The starting design is a nanobody that sits against an archaeal Roadblock/LAMTOR2 domain-containing protein, touching it with all three CDRs. Structures and outcomes here are computed predictions, untested by experiment.

Target: MSELSAVKSALDRIEAMEHVTDAALISRGGMFVMGSTPAEAHRETFSAMCAIILGAGQTVTADMRDRMERVKVMMGEKDLILMGAGPKYLVAVTSDSGVDEDKLDLEARDLTDRIESVL

Starting nanobody: QVQLQESGGGLVQPGGSLRLSCAASGLTDNINFLGWFRQAPGKEREFVAMIGLSGDLTDYADSVKGRFTISRDNGKNTVYLQMDSLKPEDTAVYYCAAIDPRYEDLTSPEAVASWGQGTQVTVSS

Predicted structure:
């Protein structure tokens, strides 16, 4: 399996988790890389805004001299969960409230490890 | 419609270097990777290298790791393949490829949405 195919496979595992509807790999510059975005969202806008939200969280937590683990935006029917995936990427997950967040953390770390192995 | 224009092929001695270029236009939202495949006479097209257009993710075939470097222009859809330490086994037609990351195996020709016309690289003494 190629190294980038392994990155895609790791992202697909996140997308296949129970309660997850979408999982997208996005550059911190706000550009969509691969995966899926919510059908009701414009992909370009969604990707750009996720990067802005994560960046704002990073700035606030760094100012508080702490490390950001993730940002969770809770909506009426879904949650948007944003996690860093190394210094250049993030992963954006849409899910319902039943998602196993501990398992999600483990899968996001695996995705990050695979991304870093191809850099 | 996707258009891919390659340049830079040629004849070189073993141990030499060449730099291939590919300019892409008309890419769709789902086509975020550009790369190179090659085809030697009598063989199937095989993956060489690819790079993500939204970042710096790269991948290489094992046979070229450490010798070839893929890169891109910042903000443009032009990619380069720097080929160093060339061997006779690298002789092939090199094709620029627009790669669809929705496919399971990104190194398969099936993942290629559009091909360039190819440029010949010949490594011979």
């Amino acid at each position: 399996m190629s190294e980038l195919s392994a990155v895609k496979s790791a992202l697909d595992r996140i997308e296949a988790m129970e309660h997850v509807t979408d999982a997208a790999l996005i550059s911190r510059g706000g550009m969509f890389v691969m995966g899926s975005t919510p059908a009701e969202a414009h992909r370009e806008t969604f990707s750009a805004m996720c990067a802005i939200i994560l960046g704002a969280g990073q700035t606030v937590t760094a100012d508080m001299r702490d490390r950001m683990e993730r940002v969770k935006v809770m909506m009426g029917e879904k949650d948007l969960i944003l996690m860093g995936a190394g210094p250049k990427y993030l992963v954006a997950v849409t899910s319902d409230s039943g998602v196993d967040e501990d398992k999600l953390d483990l899968e996001a770390r695996d995705l990050t490890d695979r991304i870093e192995s191809v850099l | 419609q996707v258009q891919l224009q390659e340049s830079g092929g040629g004849l070189v001695q073993p141990g030499g270097s060449l730099r291939l270029s590919c300019a892409a236009s008309g890419l769709t939202d789902n086509i975020n990777f550009l790369g190179w495949f090659r085809q030697a006479p009598g063989k199937e097209r095989e993956f060489v290298a690819m790079i993500g257009l939204s970042g710096d993710l790269t991948d290489y075939a094992d046979s070229v790791k450490g010798r070839f470097t893929i890169s891109r222009d910042n903000g443009k859809n032009t990619v380069y393949l720097q080929m160093d330490s060339l061997k006779p086994e690298d002789t092939a037609v090199y094709y620029c490829a627009a790669i669809d990351p929705r496919y399971e195996d990104l190194t398969s020709p099936e993942a290629v949405a559009s091909w360039g016309q190819g440029t010949q690289v010949t490594v011979s003494s």

Numbering runs sequentially along each chain. The binder's Phe33, Met50, Leu57 and Leu106 gather around Leu4 in the target's N-terminal helix, while its Asp59 hydrogen-bonds to target Ser2 and the backbone of Glu3 and Leu4. Salt bridges join binder Asp56 to target Lys88, and binder Lys65 to target Glu3. Each trial makes substitutions in the incumbent, the best design so far.

For the binder carrying F33I, D59E, R102L and D105R, the first trial, association is predicted to be disfavored relative to the incumbent. The variant has no reliable placement. It alters both the CDR1 ring resting on target Leu4, Val33 and Met34 and the CDR2 aspartate holding the start of the helix. Either might matter more than the peripheral CDR3 changes, but none is isolated.

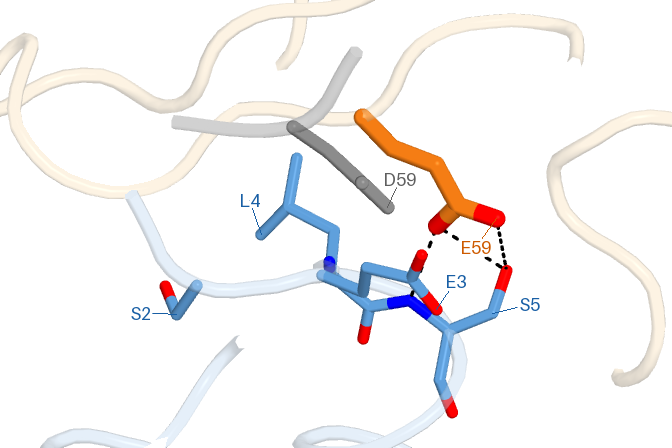
D59E beside target Ser2, Glu3, Leu4 and Ser5, with the old side chain gray, the new one orange and target residues blue. Throughout, dashed lines are the polar contacts of just the one model drawn; the text counts only contacts that most of the models share.

As a variant of the incumbent, E104L is a weaker predicted binder. The CDR3 glutamate only grazes target Ser5 and Lys8, and leucine does likewise while also brushing Asp12. A hydrocarbon probably gains little in such polar surroundings.

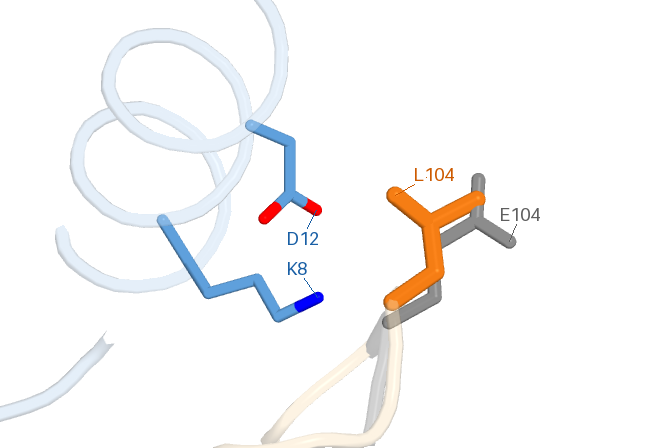
E104L with target Lys8 and Asp12.

In a phrase, the prediction for D59M with T107F is much worse. No dependable binding mode emerges. Methionine cannot reproduce the carboxylate's hydrogen bonds to the exposed backbone NH groups of the target helix, a plausible cause, although the new CDR3 ring near target Ser2 and Ser5 could also contribute.

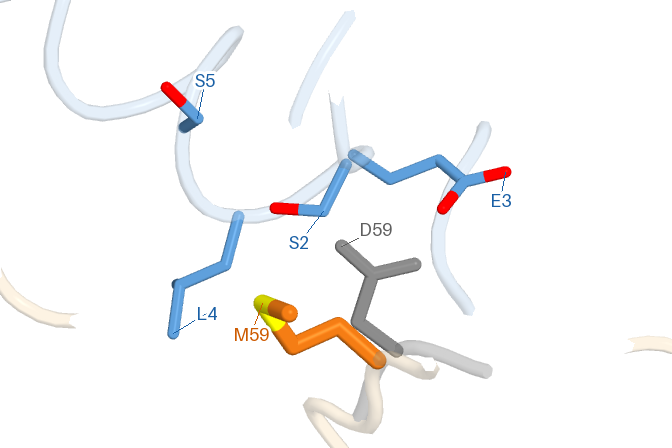
D59M with target Ser2, Glu3, Leu4 and Ser5.

Introduced into CDR3, L106W is a neutral change for predicted binding and is not kept. Tryptophan preserves the backbone hydrogen bond to target Ser5, but trades packing on Leu4 and Ser5 for Lys8 and Met34. Binder Asn30 also loses its hydrogen bond to target Arg43. Gains and losses appear to cancel.

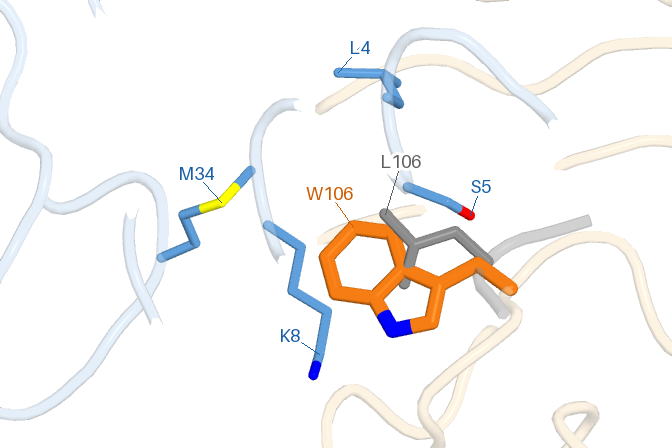
L106W with target Leu4, Ser5, Lys8 and Met34.

Following P101T and R102K, the target is expected to be bound better, and this variant becomes the incumbent. Threonine keeps proline's packing on target Met34 and adds a hydrogen bond from its backbone to Lys8, while binder Asn32 loses one to the target's Val33 backbone. Position 102 only skims Lys8 with either residue. Releasing proline's constraint may let CDR3 settle, though the substitutions are not tested apart.

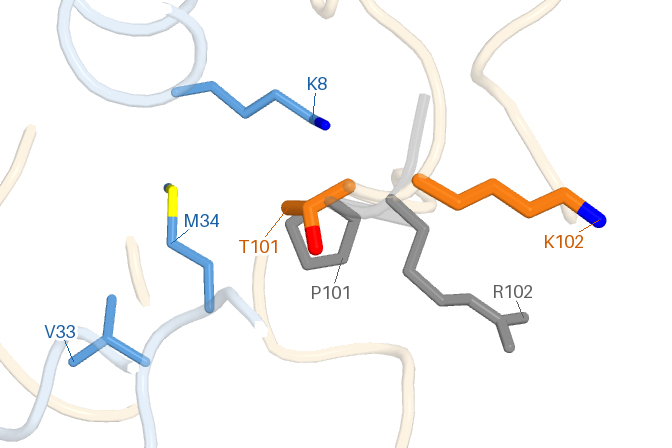
P101T and R102K with target Lys8, Val33 and Met34.

With S54E, L57F, D59E and Y103K, predicted association is less favorable than the incumbent's. In CDR2, Glu54 gains a hydrogen bond to target Ser27, Glu59 retains the aspartate's hydrogen bonds, and Phe57 extends its packing to target Leu25, Val33 and Ile115 but loses a backbone bond to Tyr89. Position 103 remains marginal. Elsewhere, binder Lys65 loses its salt bridge and Leu106 leaves target Ser5, suggesting that the larger side chains disturb the overall fit.

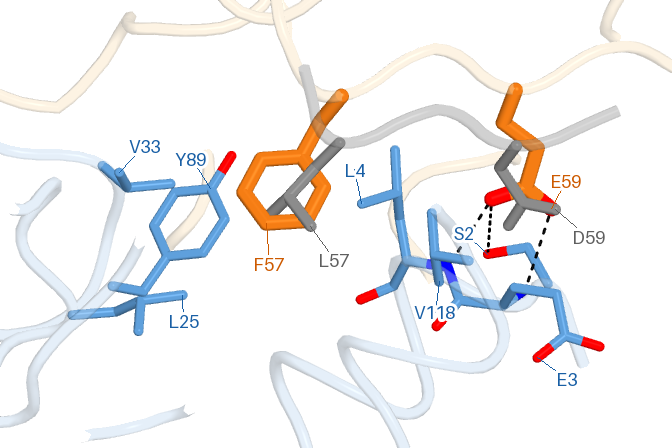
L57F and D59E with target Ser2, Glu3, Leu4, Leu25, Val33, Tyr89 and Val118.

The G52A variant is predicted to bind about as effectively as the incumbent, which stays. Neither residue at this CDR2 position steadily touches the target. Binder Asp29 moves away from the like-charged target Glu44 and gains a backbone hydrogen bond to Arg43, without evident benefit.

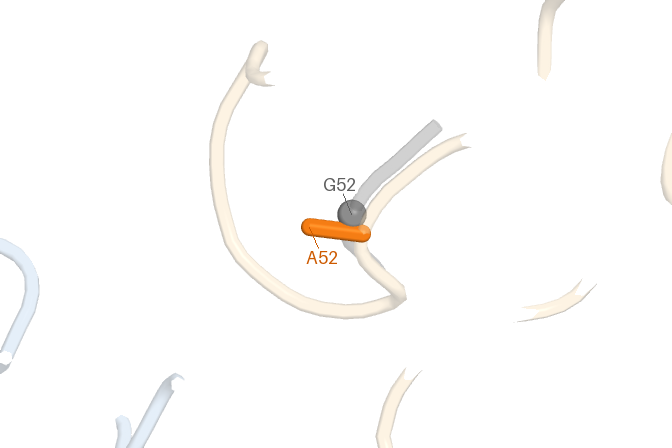
G52A, with no target residue near enough to be drawn.

For L106F, the computed verdict in a word is worse. Phenylalanine keeps the backbone bond to target Ser5 and the packing on Leu4 and Lys8, but exchanges packing on Ser5 for Met34. Tryptophan made a similar exchange harmlessly in the earlier design, so these contacts do not explain the decline.

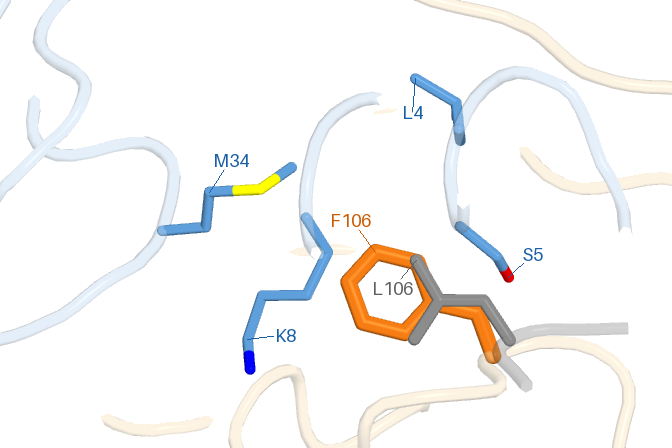
L106F with target Leu4, Ser5, Lys8 and Met34.

Placed in CDR2, T58K is neutral for modelled binding and is set aside. Lysine, like threonine, makes only glancing contact with target Leu4 and Val118, so its charge appears to find no partner.

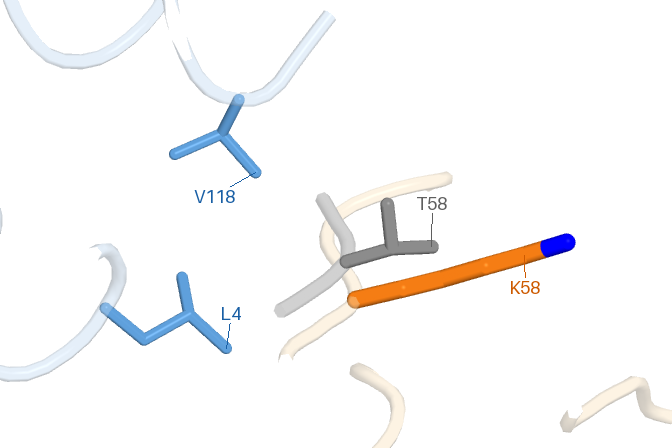
T58K with target Leu4 and Val118.

After D105W, the target is predicted to be bound less well than by the incumbent. The CDR3 aspartate lightly touches target Ser5, whereas tryptophan packs on Met1, and binder Asp59 loses its packing on Ser2. A chain terminus, often mobile, may be poor support for a large ring.

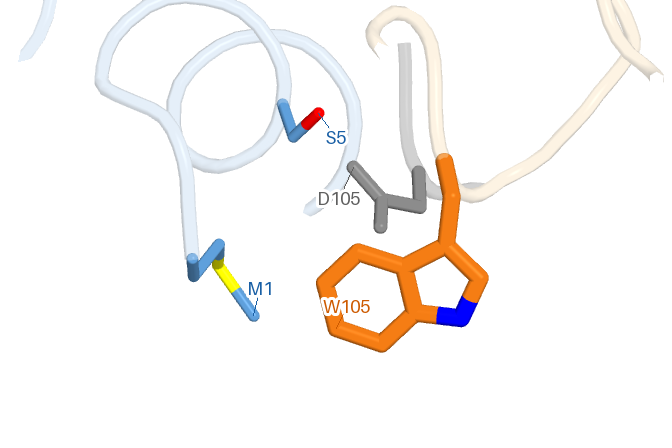
D105W with target Met1 and Ser5.

For the combination F33Y, T58A, Y103F and D105G, association is predicted to be strongly disfavored. The binder finds no convincing position. Only Phe33 of the replaced residues was well packed, and adding a hydroxyl among target Leu4, Val33 and Met34 could be costly, though the other substitutions may share the blame.

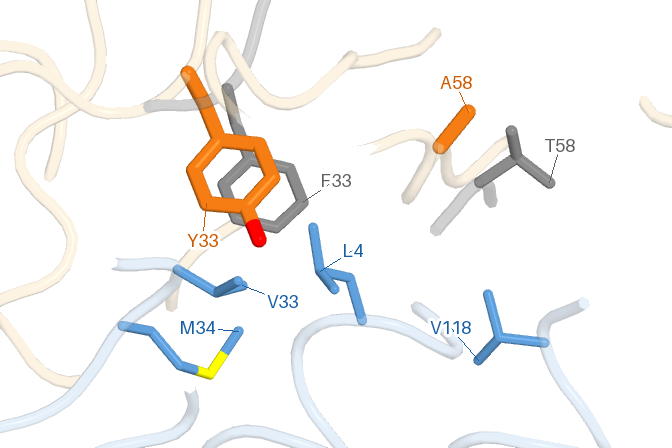
F33Y and T58A with target Leu4, Val33, Met34 and Val118.

The variant with M50I, G55A, T101S and K102L is a far weaker predicted binder. In CDR2, Ile50 still meets target Leu4 and Ala55 gains packing on Val33 and Tyr89, while Leu102 in CDR3 stays peripheral. Ser101, however, loses both the Met34 packing and the Lys8 hydrogen bond, the latter passing to the backbone of binder Tyr103. Binder Phe33 and Leu106 also shed contacts, and Lys65 its salt bridge. Threonine's methyl group may matter, but the losses are too widespread to assign.

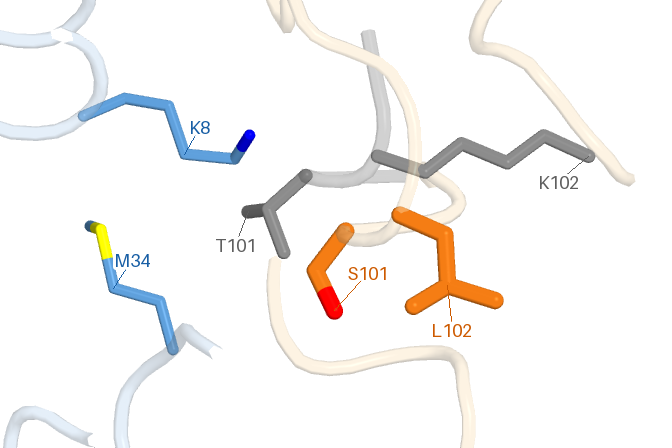
T101S and K102L with target Lys8 and Met34.

Taken together, N32R, T58K, D100G and P109E are summed up by the prediction as better, and all enter the incumbent. In CDR1, where asparagine had only slight contact, Arg32 packs on target Phe32 and hydrogen-bonds to the backbone of Phe32 and Val33, despite the nearby positive Arg43. Lys58 forms a backbone-to-backbone bond with target Val118, absent when T58K stood alone. Positions 100 and 109 have no steady contact but may reshape CDR3, where Thr101 now packs on target Lys8 and Asp105 bonds to Ser5. Binder Phe33 loses touch with target Val33. The credit belongs to the set.

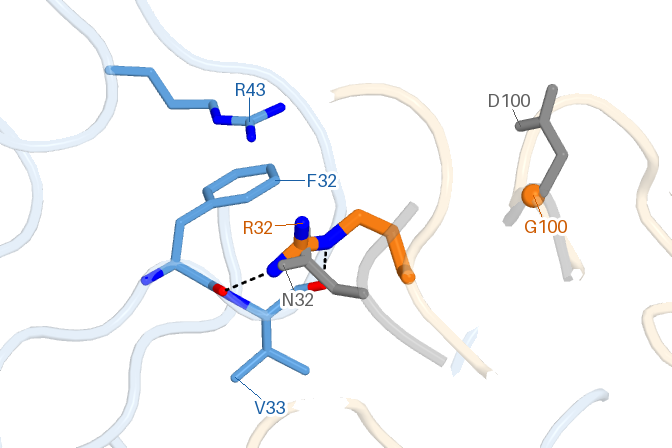
N32R and D100G with target Phe32, Val33 and Arg43.

Made in CDR2, S54G is an improvement for predicted binding and is carried forward. Serine by now has no steady contact, and glycine merely brushes target Met31. Binder Asp56 gains packing on target Leu119, while Arg32 loses its bond to Val33 and Leu57 its packing on Leu4. The contacts give no clear explanation, though glycine may ease the loop's turn.

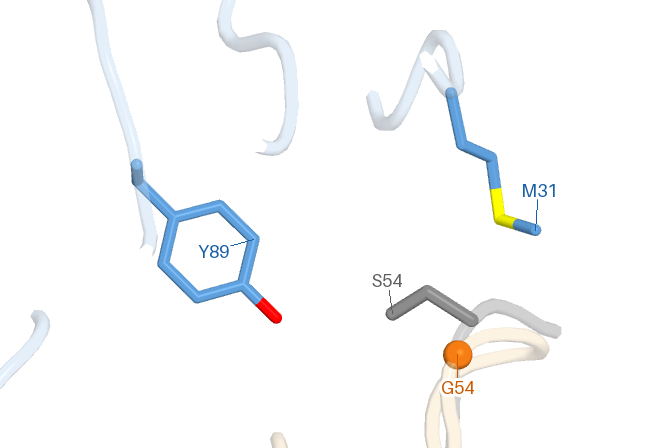
S54G with target Met31 and Tyr89.

Following R32I, D56R, L57V and D59N, the target is expected to be bound far worse, and the incumbent stands. The variant cannot be placed with confidence. Isoleucine lacks arginine's hydrogen-bonding group, Arg56 puts positive charge where a salt bridge to target Lys88 stood, valine shortens the reach toward Tyr89, and Asn59 removes the charge at the start of the target helix. Any of these could contribute.

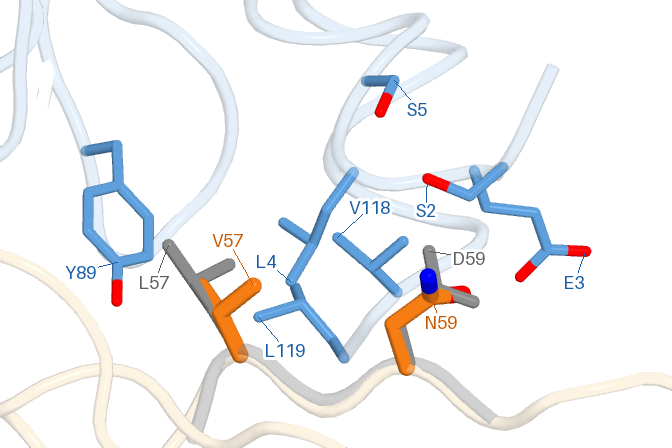
D59N and L57V laid onto the incumbent's pose, with target Ser2, Glu3, Leu4, Ser5, Tyr89, Val118 and Leu119.

The best design overall carries N32R, S54G, T58K, D100G, P101T, R102K and P109E. It is predicted to bind far better than the start, through a confidently modelled interface.

Final nanobody: QVQLQESGGGLVQPGGSLRLSCAASGLTDNIRFLGWFRQAPGKEREFVAMIGLGGDLKDYADSVKGRFTISRDNGKNTVYLQMDSLKPEDTAVYYCAAIGTKYEDLTSEEAVASWGQGTQVTVSS

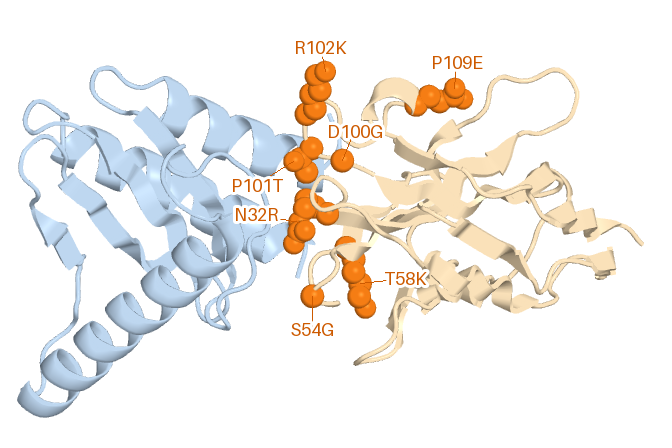
The final complex, with the target pale blue, the binder pale orange and side chains that differ from the start as orange spheres.

The predictions favor a hydrophobic core on target Leu4 and Met34, supplied by binder Phe33, Met50, Thr101 and Leu106, with Leu57 on target Tyr89. Around it, they favor aspartate at binder position 59 against the start of the helix, an acid at 56 facing target Lys88, and Lys65 facing target Glu3. Arginine at 32, glycine at 54 and a small polar residue at 105 complete the rim, supported by backbone hydrogen bonds from positions 58, 101 and 106.

Every variant altering binder Phe33 or Asp59 fares worse, although always alongside other substitutions. The predictions also discourage hydrophobic replacements at 104 and 105 and show no gain from aromatic rings at 106. On this target, added packing seems to count for little when it displaces established contacts.